# Designing an antibody against a Ner DNA-binding domain

The target is a Ner winged helix-turn-helix DNA-binding domain from Gammaproteobacteria. Its site spans helices and connecting loops, mixing hydrophobic, polar and charged side chains.

Target sequence: MMQQDWQSADIIAALKKRGTLLTAVSRNAGLASSTLTNALNRRWPKGERLIAEALGIAPEQIWPSRYR

The binder is an antibody Fv with a heavy chain (HC) and a light chain (LC).

Starting design: VH: QVQLVQSGAEVKKPGASVKVSCKASGYTFTGYALHWVRQAPGQGLEWMGTIAPNNGKANYAQKFQGRVSMTRDTSTSTVYMELSSLRYEDTAVYYCARLFAYDGDEDGEETYKAKDYWGQGTLVTVSS VL: QSVLTQPASVSGSPGQSITISCTGTSSNFDYDDDVSWYQQHPGKAPKLMIYEVSKRASGVSSRFSGSKSGNTASLTISGLQAEDEADYYCFSFGEGFKFVFGGGTKLTVL

Folding the sequences together gives this model.
Amino acid sequence: MMQQDWQSADIIAALKKRGTLLTAVSRNAGLASSTLTNALNRRWPKGERLIAEALGIAPEQIWPSRYR
Amino acid sequence: QVQLVQSGAEVKKPGASVKVSCKASGYTFTGYALHWVRQAPGQGLEWMGTIAPNNGKANYAQKFQGRVSMTRDTSTSTVYMELSSLRYEDTAVYYCARLFAYDGDEDGEETYKAKDYWGQGTLVTVSS
Amino acid sequence: QSVLTQPASVSGSPGQSITISCTGTSSNFDYDDDVSWYQQHPGKAPKLMIYEVSKRASGVSSRFSGSKSGNTASLTISGLQAEDEADYYCFSFGEGFKFVFGGGTKLTVL
């Protein structure tokens, strides 16, 4: 299976389509507003699962390369 | 100005329950999770859980799983923490707090430094 | 459960620099984990000093700085002053989307 990781812009757009923002997901988890940006830039399984939960999909669907 | 106002001190017997309230004002109540933190006399800070007021979802520290319930009432901008099966070691000051957030920090604008807001604390004493 | 380990106490003289450590396990800390530091004076609620490892909270003196290397976060206070005498706690986002405080460090200014 040759899936690519989602681009950060596509993650952000998908969150917007569900009526939220990355900063809102972060704040509602009790984190600082900018903290979940770290998961876009590098491997951070805890942040990845928060984003994936907000999108309603598994984190390996968003970042296939991080879950091999 | 952000304010978190907690209910007053409580004295309870072992085995009872206590419900502490935290009324929020001065910000969009449903936009930020609130933390519950306690501190026993002479001891360190202990995180109990978070509640997200937008949907009522809570995460609890494993130590309190099964004994703690965090709820909210959006019509009064109030969160509640209920701790059941109280023991002597539950004697503590209980705080609600909004951590890591600013007014105006809603659309990914990271121009302001974070600030924390704490309730005044609620002393719960468990005594025979 | 994950535990953040801090020294029970540290001390320093006025004007010196002091560093307080906070060591987690690999399950608590990686490059991207959020670490914050709280100051607490006796009888008062805690106050946020540092968030996101190294960012100073609103109104916090530049004498306070934070860093992280591997599984250890550090709070450094330069130009130590008497009012810095307090308890200091690290705080982090741990396993299972749960937060955790370190055990706390009492700073004494001699």
């Amino acid at each position: 299976m040759m899936q690519q990781d989602w681009q950060s812009a596509d993650i952000i757009a998908a969150l917007k389509k569900r009526g939220t923002l990355l900063t809102a997901v972060s704040r509602n988890a009790g984190l600082a507003s900018s903290t979940l940006t770290n998961a876009l830039n590098r491997r951070w399984p805890k942040g990845e699962r928060l984003i994936a939960e907000a999108l309603g999909i598994a984190p390996e669907q968003i970042w296939p390369s991080r879950y091999r | 100005q952000v304010q978190l106002v907690q209910s007053g001190a409580e004295v309870k017997k072992p085995g009872a329950s206590v419900k502490v309230s935290c009324k929020a004002s001065g910000y969009t109540f449903t936009g930020y999770a609130l933390h519950w933190v306690r501190q026993a006399p002479g001891q360190g800070l202990e995180w109990m859980g978070t509640i997200a007021p937008n949907n009522g979802k809570a995460n609890y520290a494993q130590k309190f799983q099964g004994r703690v319930s965090m709820t909210r009432d959006t019509s009064t901008s109030t969160v509640y923490m209920e701790l059941s099966s109280l023991r002597y070691e539950d004697t503590a000051v209980y705080y609600c707090a909004r951590l890591f957030a600013y007014d105006g920090d809603e659309d990914g604008e990271e121009t302001y430094k974070a600030k924390d807001y704490w309730g005044q604390g609620t002393l719960v004493t468990v005594s025979s | 459960q994950s535990v953040l380990t801090q020294p029970a106490s540290v001390s320093g003289s006025p004007g010196q620099s002091i560093t307080i450590s906070c060591t987690g396990t690999s399950s608590n800390f990686d490059y991207d984990d959020d670490v914050s530091w709280y100051q607490q004076h006796p009888g008062k609620a805690p106050k946020l000093m540092i968030y996101e490892v190294s960012k100073r909270a609103s109104g916090v003196s530049s004498r306070f700085s934070g860093s992280k290397s591997g599984n250890t976060a550090s709070l450094t206070i330069s130009g130590l002053q008497a009012e810095d005498e307090a308890d200091y706690y690290c705080f982090s986002f741990g396993e299972g989307f749960k937060f955790v405080f370190g055990g706390g460090t009492k700073l004494t200014v001699l």

All structures and outcomes here come from computation, not experiment. Numbering runs sequentially along each chain, and residues without an HC or LC label are the target's. Each round mutates the reference, the best design so far.

## 1. HC E106Q, LC D33L and LC F99L

Weaker or stronger: the binder with these mutations?

Result: Weaker, by prediction, so the starting design remains the reference. Originally, HC E106 lies against R27, LC F99 covers G30 and L31, and LC D33 hydrogen-bonds to W44 and forms a salt bridge with K46. Leucine can make neither polar link, but the variant has no reliable pose to show which change matters.

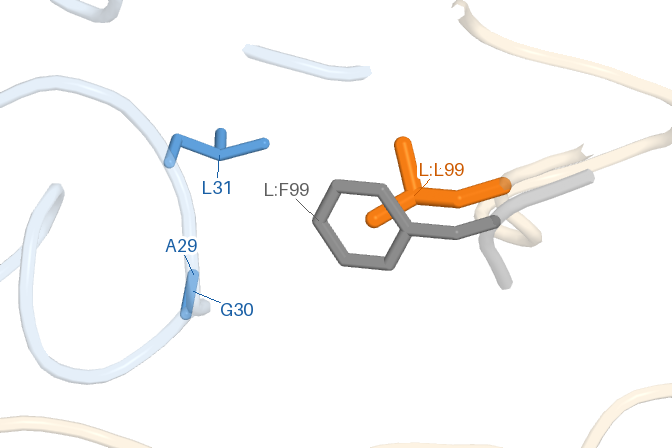
LC F99L near A29, G30 and L31, with the old side chain gray, the new one orange and target residues blue. The close-ups each come from a single predicted structure, whose polar contacts are dashed; some don't hold up in repeat predictions, and the text doesn't count them.

## 2. HC G31S, HC A52R and LC F93L

Is this variant a poorer binder of the target than the reference?

Result: No, it is predicted to bind better and becomes the reference. HC S31 keeps the backbone hydrogen bond to R27, and HC R52 still rests on N28. The smaller LC L93 retains L31 and a backbone bond to K46 but gives up packing against W44, K46 and L50. LC D32 gains a salt bridge to R43, while HC K57 loses one to E53. No single mutation can be credited.

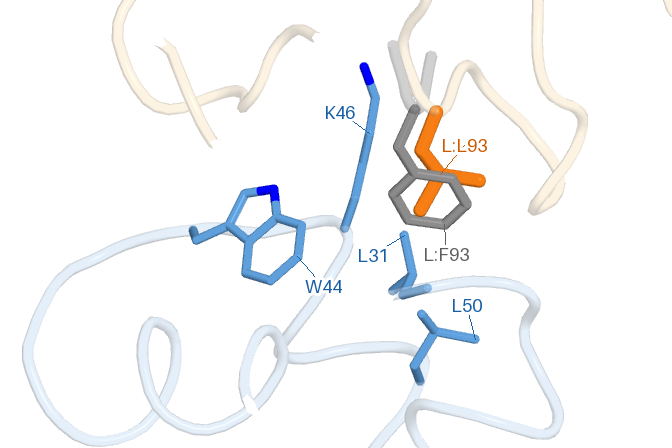
LC F93L among L31, W44, K46 and L50.

## 3. HC L34I, HC D107F and LC D32G

Could these mutations cost the binder some of its grip?

Result: Yes, the predicted grip loosens. Neither HC position holds a steady contact before or after. LC D32 lies against R43 and W44 and pairs with R43's charge, whereas glycine only grazes N38 and R42. LC D34 also loses its salt bridge to R42. These losses may outweigh new HC links to N28 and E53.

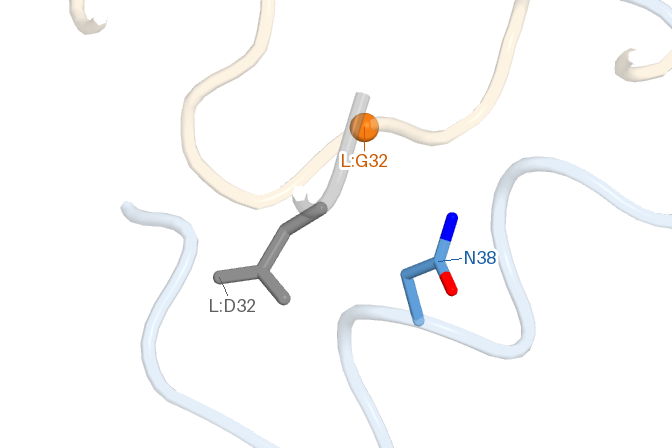
LC D32G near N38, with the old binder laid onto the new pose.

## 4. HC S31G, HC F100M and LC F99Y

Could these mutations give the binder a tighter hold?

Result: No, a far looser hold is predicted, with no dependable pose. HC S31G restores the starting residue. The other two alter phenylalanines covering G30, L31 and A32. Flexible methionine or tyrosine's added hydroxyl may suit this nonpolar loop poorly.

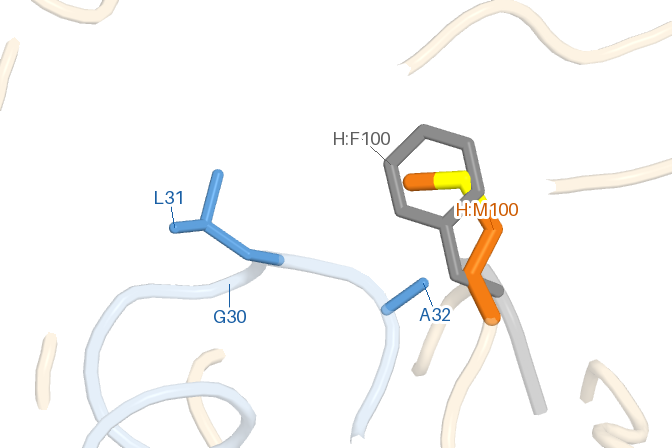
HC F100M beside G30, L31 and A32.

## 5. HC R52I, LC D30Y and LC F99Y

Weaker or stronger: the binder carrying this trio?

Result: Much weaker in the model, which cannot place it reliably. In the reference, HC R52 meets N28, LC D30 only brushes R43, and LC F99 covers G30 and L31. The recurrence of LC F99Y casts suspicion on its hydroxyl without isolating it.

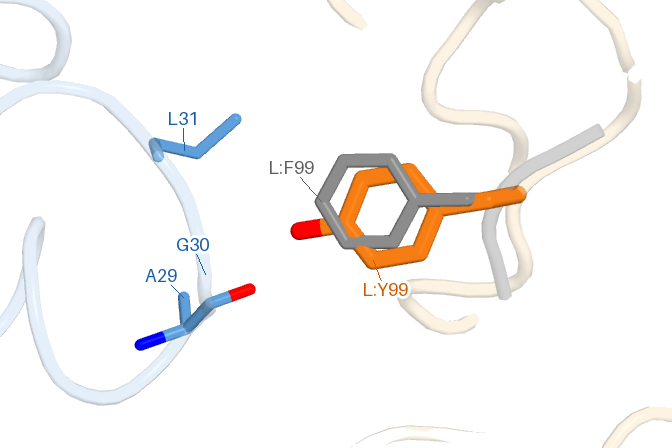
LC F99Y near A29, G30 and L31, with the variant laid onto the earlier design's pose.

## 6. HC R52A, LC D32S and LC L93R

Is this variant a poorer binder than the reference?

Result: Yes, it is predicted to be far poorer, and its pose is uncertain. Alanine shortens the side chain facing N28, and serine removes the charge paired with R43. Arginine replaces a leucine touching L31, plausibly bringing unwelcome positive charge near K46.

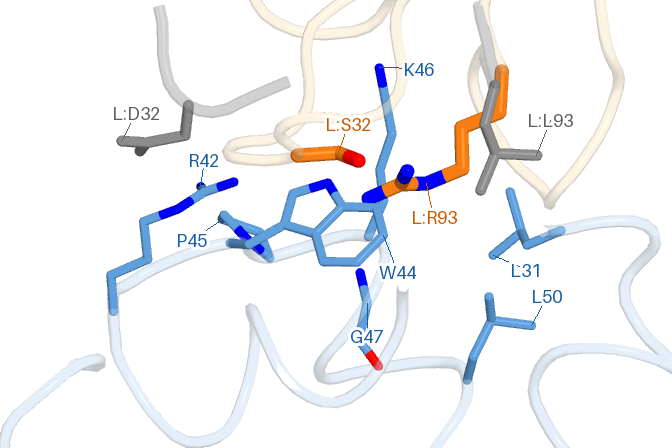
LC L93R and LC D32S near L31, R42, W44, K46 and L50, with the variant laid onto the earlier design's pose.

## 7. HC S31D, LC F97K and LC F99Y

Could these changes cost the binder some of its grip?

Result: Yes, the computed grip loosens greatly, leaving no trustworthy pose. HC S31 binds R27 through backbone, which aspartate could also do. LC F97 lies on R49 and L50, where lysine might repel the arginine and cover the leucine poorly. LC F99Y again confounds the reading.

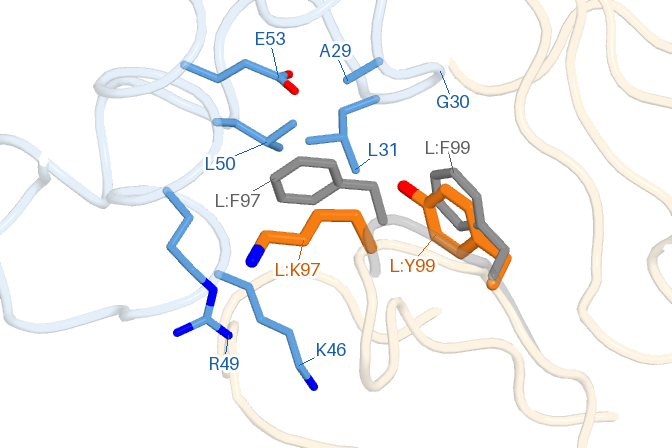
LC F97K and LC F99Y near G30, L31, R49 and L50, with the variant laid onto the earlier design's pose.

## 8. HC S31I, LC D33V and LC F97H

Could this combination give the binder a tighter hold?

Result: No, the predicted hold is far looser, and the pose is unresolved. Isoleucine adds bulk beside R27. Valine cannot reproduce the polar bonds from LC D33 to W44 and K46, and histidine offers R49 and L50 a smaller, more polar ring. Any of these could contribute.

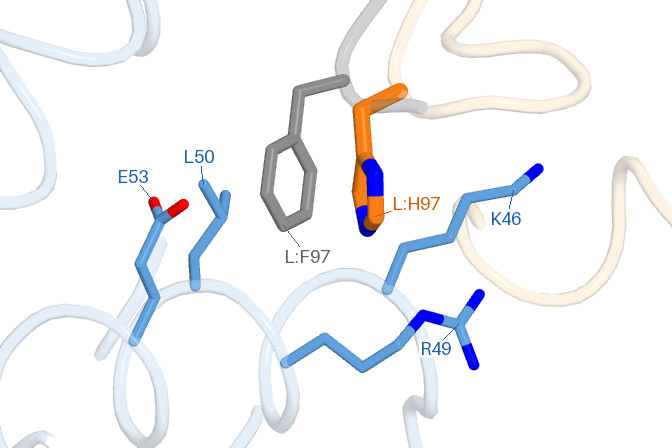
LC F97H near K46, R49, L50 and E53, with the variant laid onto the earlier design's pose.

## 9. HC F100L

Weaker or stronger: the binder with HC F100L alone?

Result: Far weaker, as predicted, with no credible pose. HC F100 sits against L31 and A32. Leucine is also hydrophobic, so this spot probably needs the ring's size and flat shape as well.

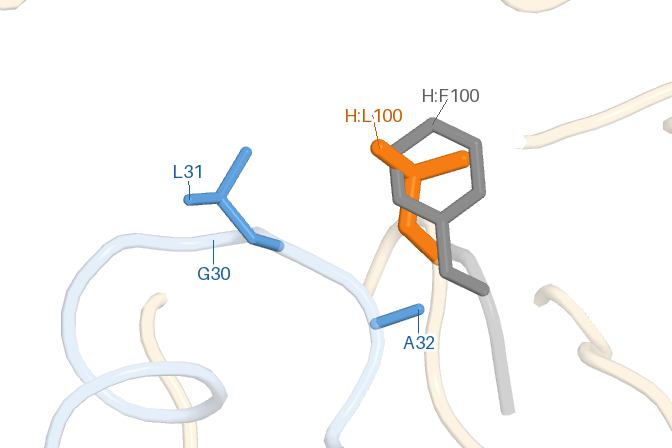
HC F100L beside G30, L31 and A32.

## 10. HC A114V, LC D32G and LC D34L

Is this variant a poorer binder of the target than the reference?

Result: No, it is predicted to bind far better and becomes the reference. LC L34 trades a hydrogen bond to N38 and a salt bridge to R42 for packing against W44. LC G32 keeps only the backbone bond to R42, and HC V114 just reaches A32. LC L93 shifts from L31 to pack against K46, which gains a salt bridge from LC E95 but loses two hydrogen bonds.

Covering tryptophan with leucine is a plausible benefit, though it is not isolated. LC D32G also appears in round 3's weaker variant, so its companions evidently matter.

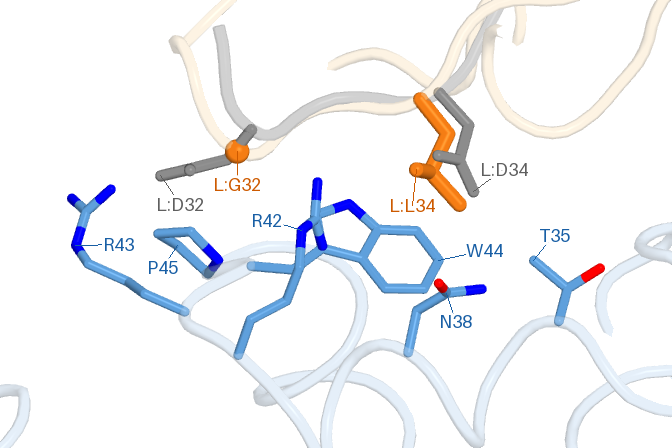
LC D32G and LC D34L near N38, R42, R43 and W44.

## 11. LC Y31E

Could LC Y31E cost the binder some of its grip?

Result: No, the predicted grip tightens, making this the reference. Tyrosine leans on R43, while glutamate makes no steady contact, and LC E95 loses a salt bridge to R49. The contacts do not explain the gain, though negative charge may suit this basic surface from a distance.

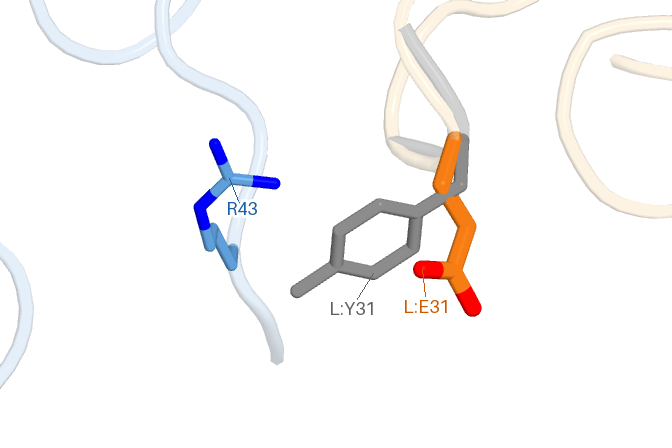
LC Y31E near R43.

## 12. HC H35T

Could HC H35T give the binder a tighter hold?

Result: No, the predicted hold stays similar, and the reference is kept. Histidine touches G30 and hydrogen-bonds to its backbone, while the shorter threonine makes no lasting contact. Either that link matters little or the returning salt bridge from LC E95 to R49 compensates.

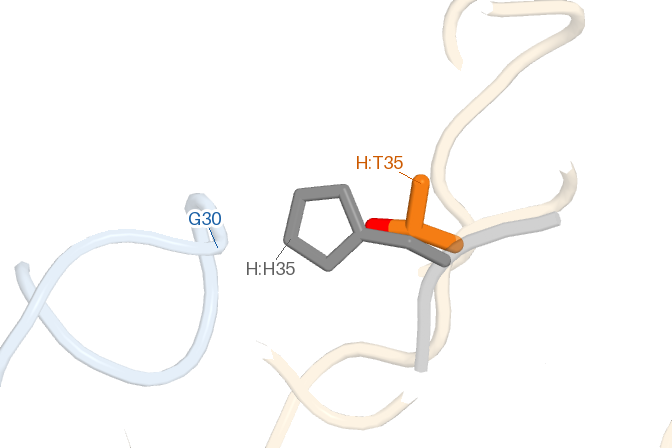
HC H35T near G30.

## 13. LC D30Y

Weaker or stronger: the binder with LC D30Y?

Result: Weaker, according to the prediction. Aspartate forms a salt bridge with R43 in the current reference, whereas tyrosine rests on P45. The charge pair seems worth more than the ring contact, even with LC E95 regaining R49.

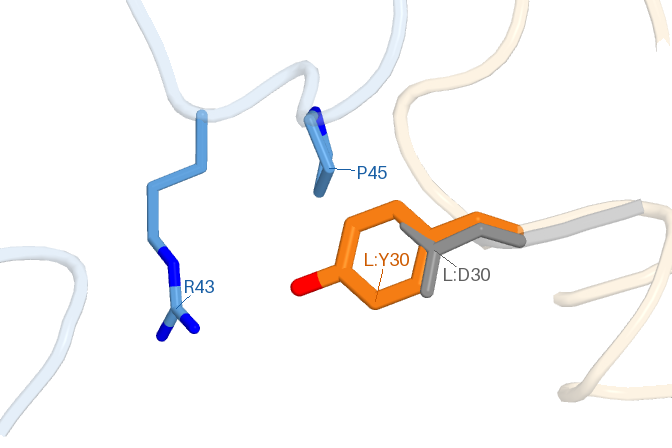
LC D30Y near R43 and P45.

## 14. HC R52A, LC G32D and LC L34D

Is this variant a poorer binder than the reference?

Result: Yes, far poorer by prediction. All three mutations restore starting residues. HC A52 still touches N28, and the aspartates recover salt bridges to R43 and R42. However, the packing of LC L34 against N38 and W44 disappears, as does that of LC L93 against K46. Here nonpolar cover may be worth more than added charge pairs.

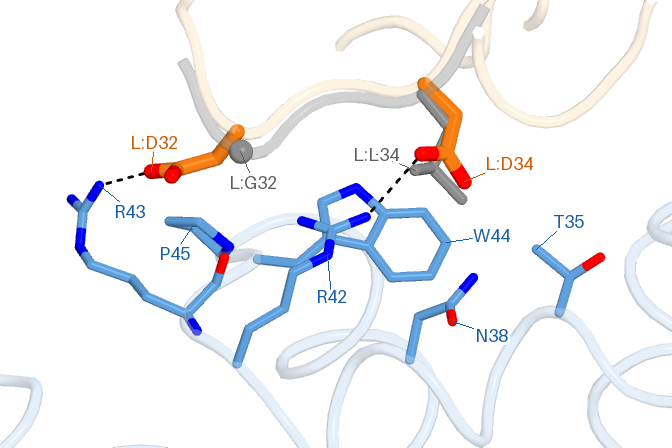
LC G32D and LC L34D near N38, R42, R43 and W44.

## 15. HC F100R, LC D30E and LC L34N

Could these mutations cost the binder some of its grip?

Result: Yes, the modelled grip loosens sharply, and no reliable pose emerges. Glutamate lengthens the acid facing R43, asparagine makes the contact with W44 polar, and arginine replaces the ring on L31 and A32. Given round 9, losing that ring could be enough.

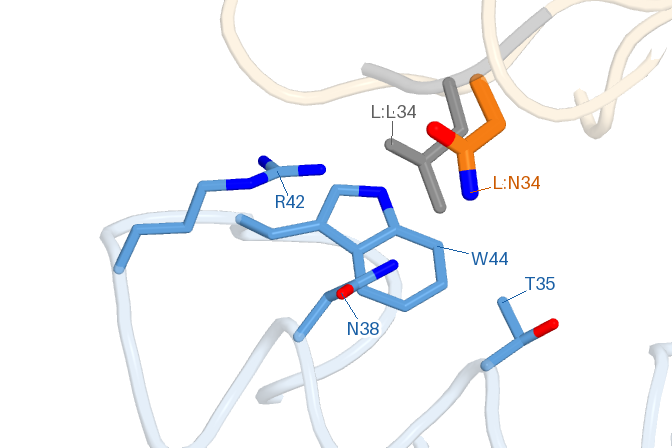
LC L34N near T35, N38, R42 and W44.

## The design that emerges

The best design comes from round 11, with a confidently modelled interface and far better predicted binding than the start. It carries HC G31S, HC A52R, HC A114V, LC Y31E, LC D32G, LC D34L and LC F93L.

Final design: VH: QVQLVQSGAEVKKPGASVKVSCKASGYTFTSYALHWVRQAPGQGLEWMGTIRPNNGKANYAQKFQGRVSMTRDTSTSTVYMELSSLRYEDTAVYYCARLFAYDGDEDGEETYKVKDYWGQGTLVTVSS VL: QSVLTQPASVSGSPGQSITISCTGTSSNFDEGDLVSWYQQHPGKAPKLMIYEVSKRASGVSSRFSGSKSGNTASLTISGLQAEDEADYYCFSLGEGFKFVFGGGTKLTVL

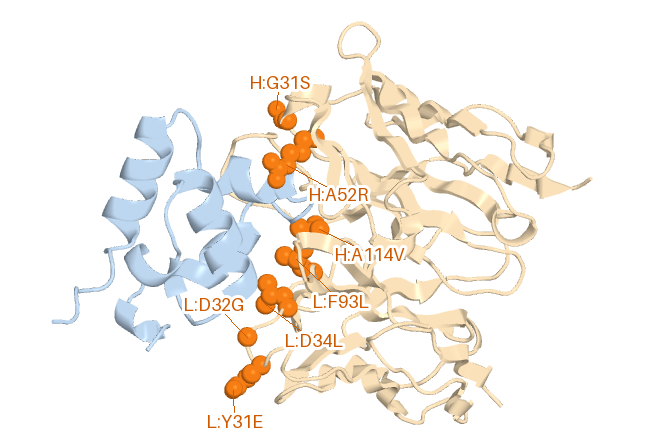
The final complex, with the target pale blue, the binder pale orange and side chains that differ from the start as orange spheres.

## What does this target want?

The predictions favor phenylalanines over the G30–A32 loop, most clearly at HC F100. LC F99 there, and LC F97 on R49 and L50, also look worth keeping, although neither is mutated alone. Leucine at LC 34 against W44, alongside glycine at LC 32, is favored as part of a combination.

Acids suit selected positions: LC D30 pairs with R43, LC D33 engages W44 and K46, and glutamate beats tyrosine at LC 31. HC Y102 and LC E52 add hydrogen bonds to S34, T35 and N38, but their importance is untested. HC 35 tolerates threonine.

The predictions discourage replacing the three phenylalanines, removing the charge at LC 30 or LC 33, and giving up packing on W44 merely to add salt bridges.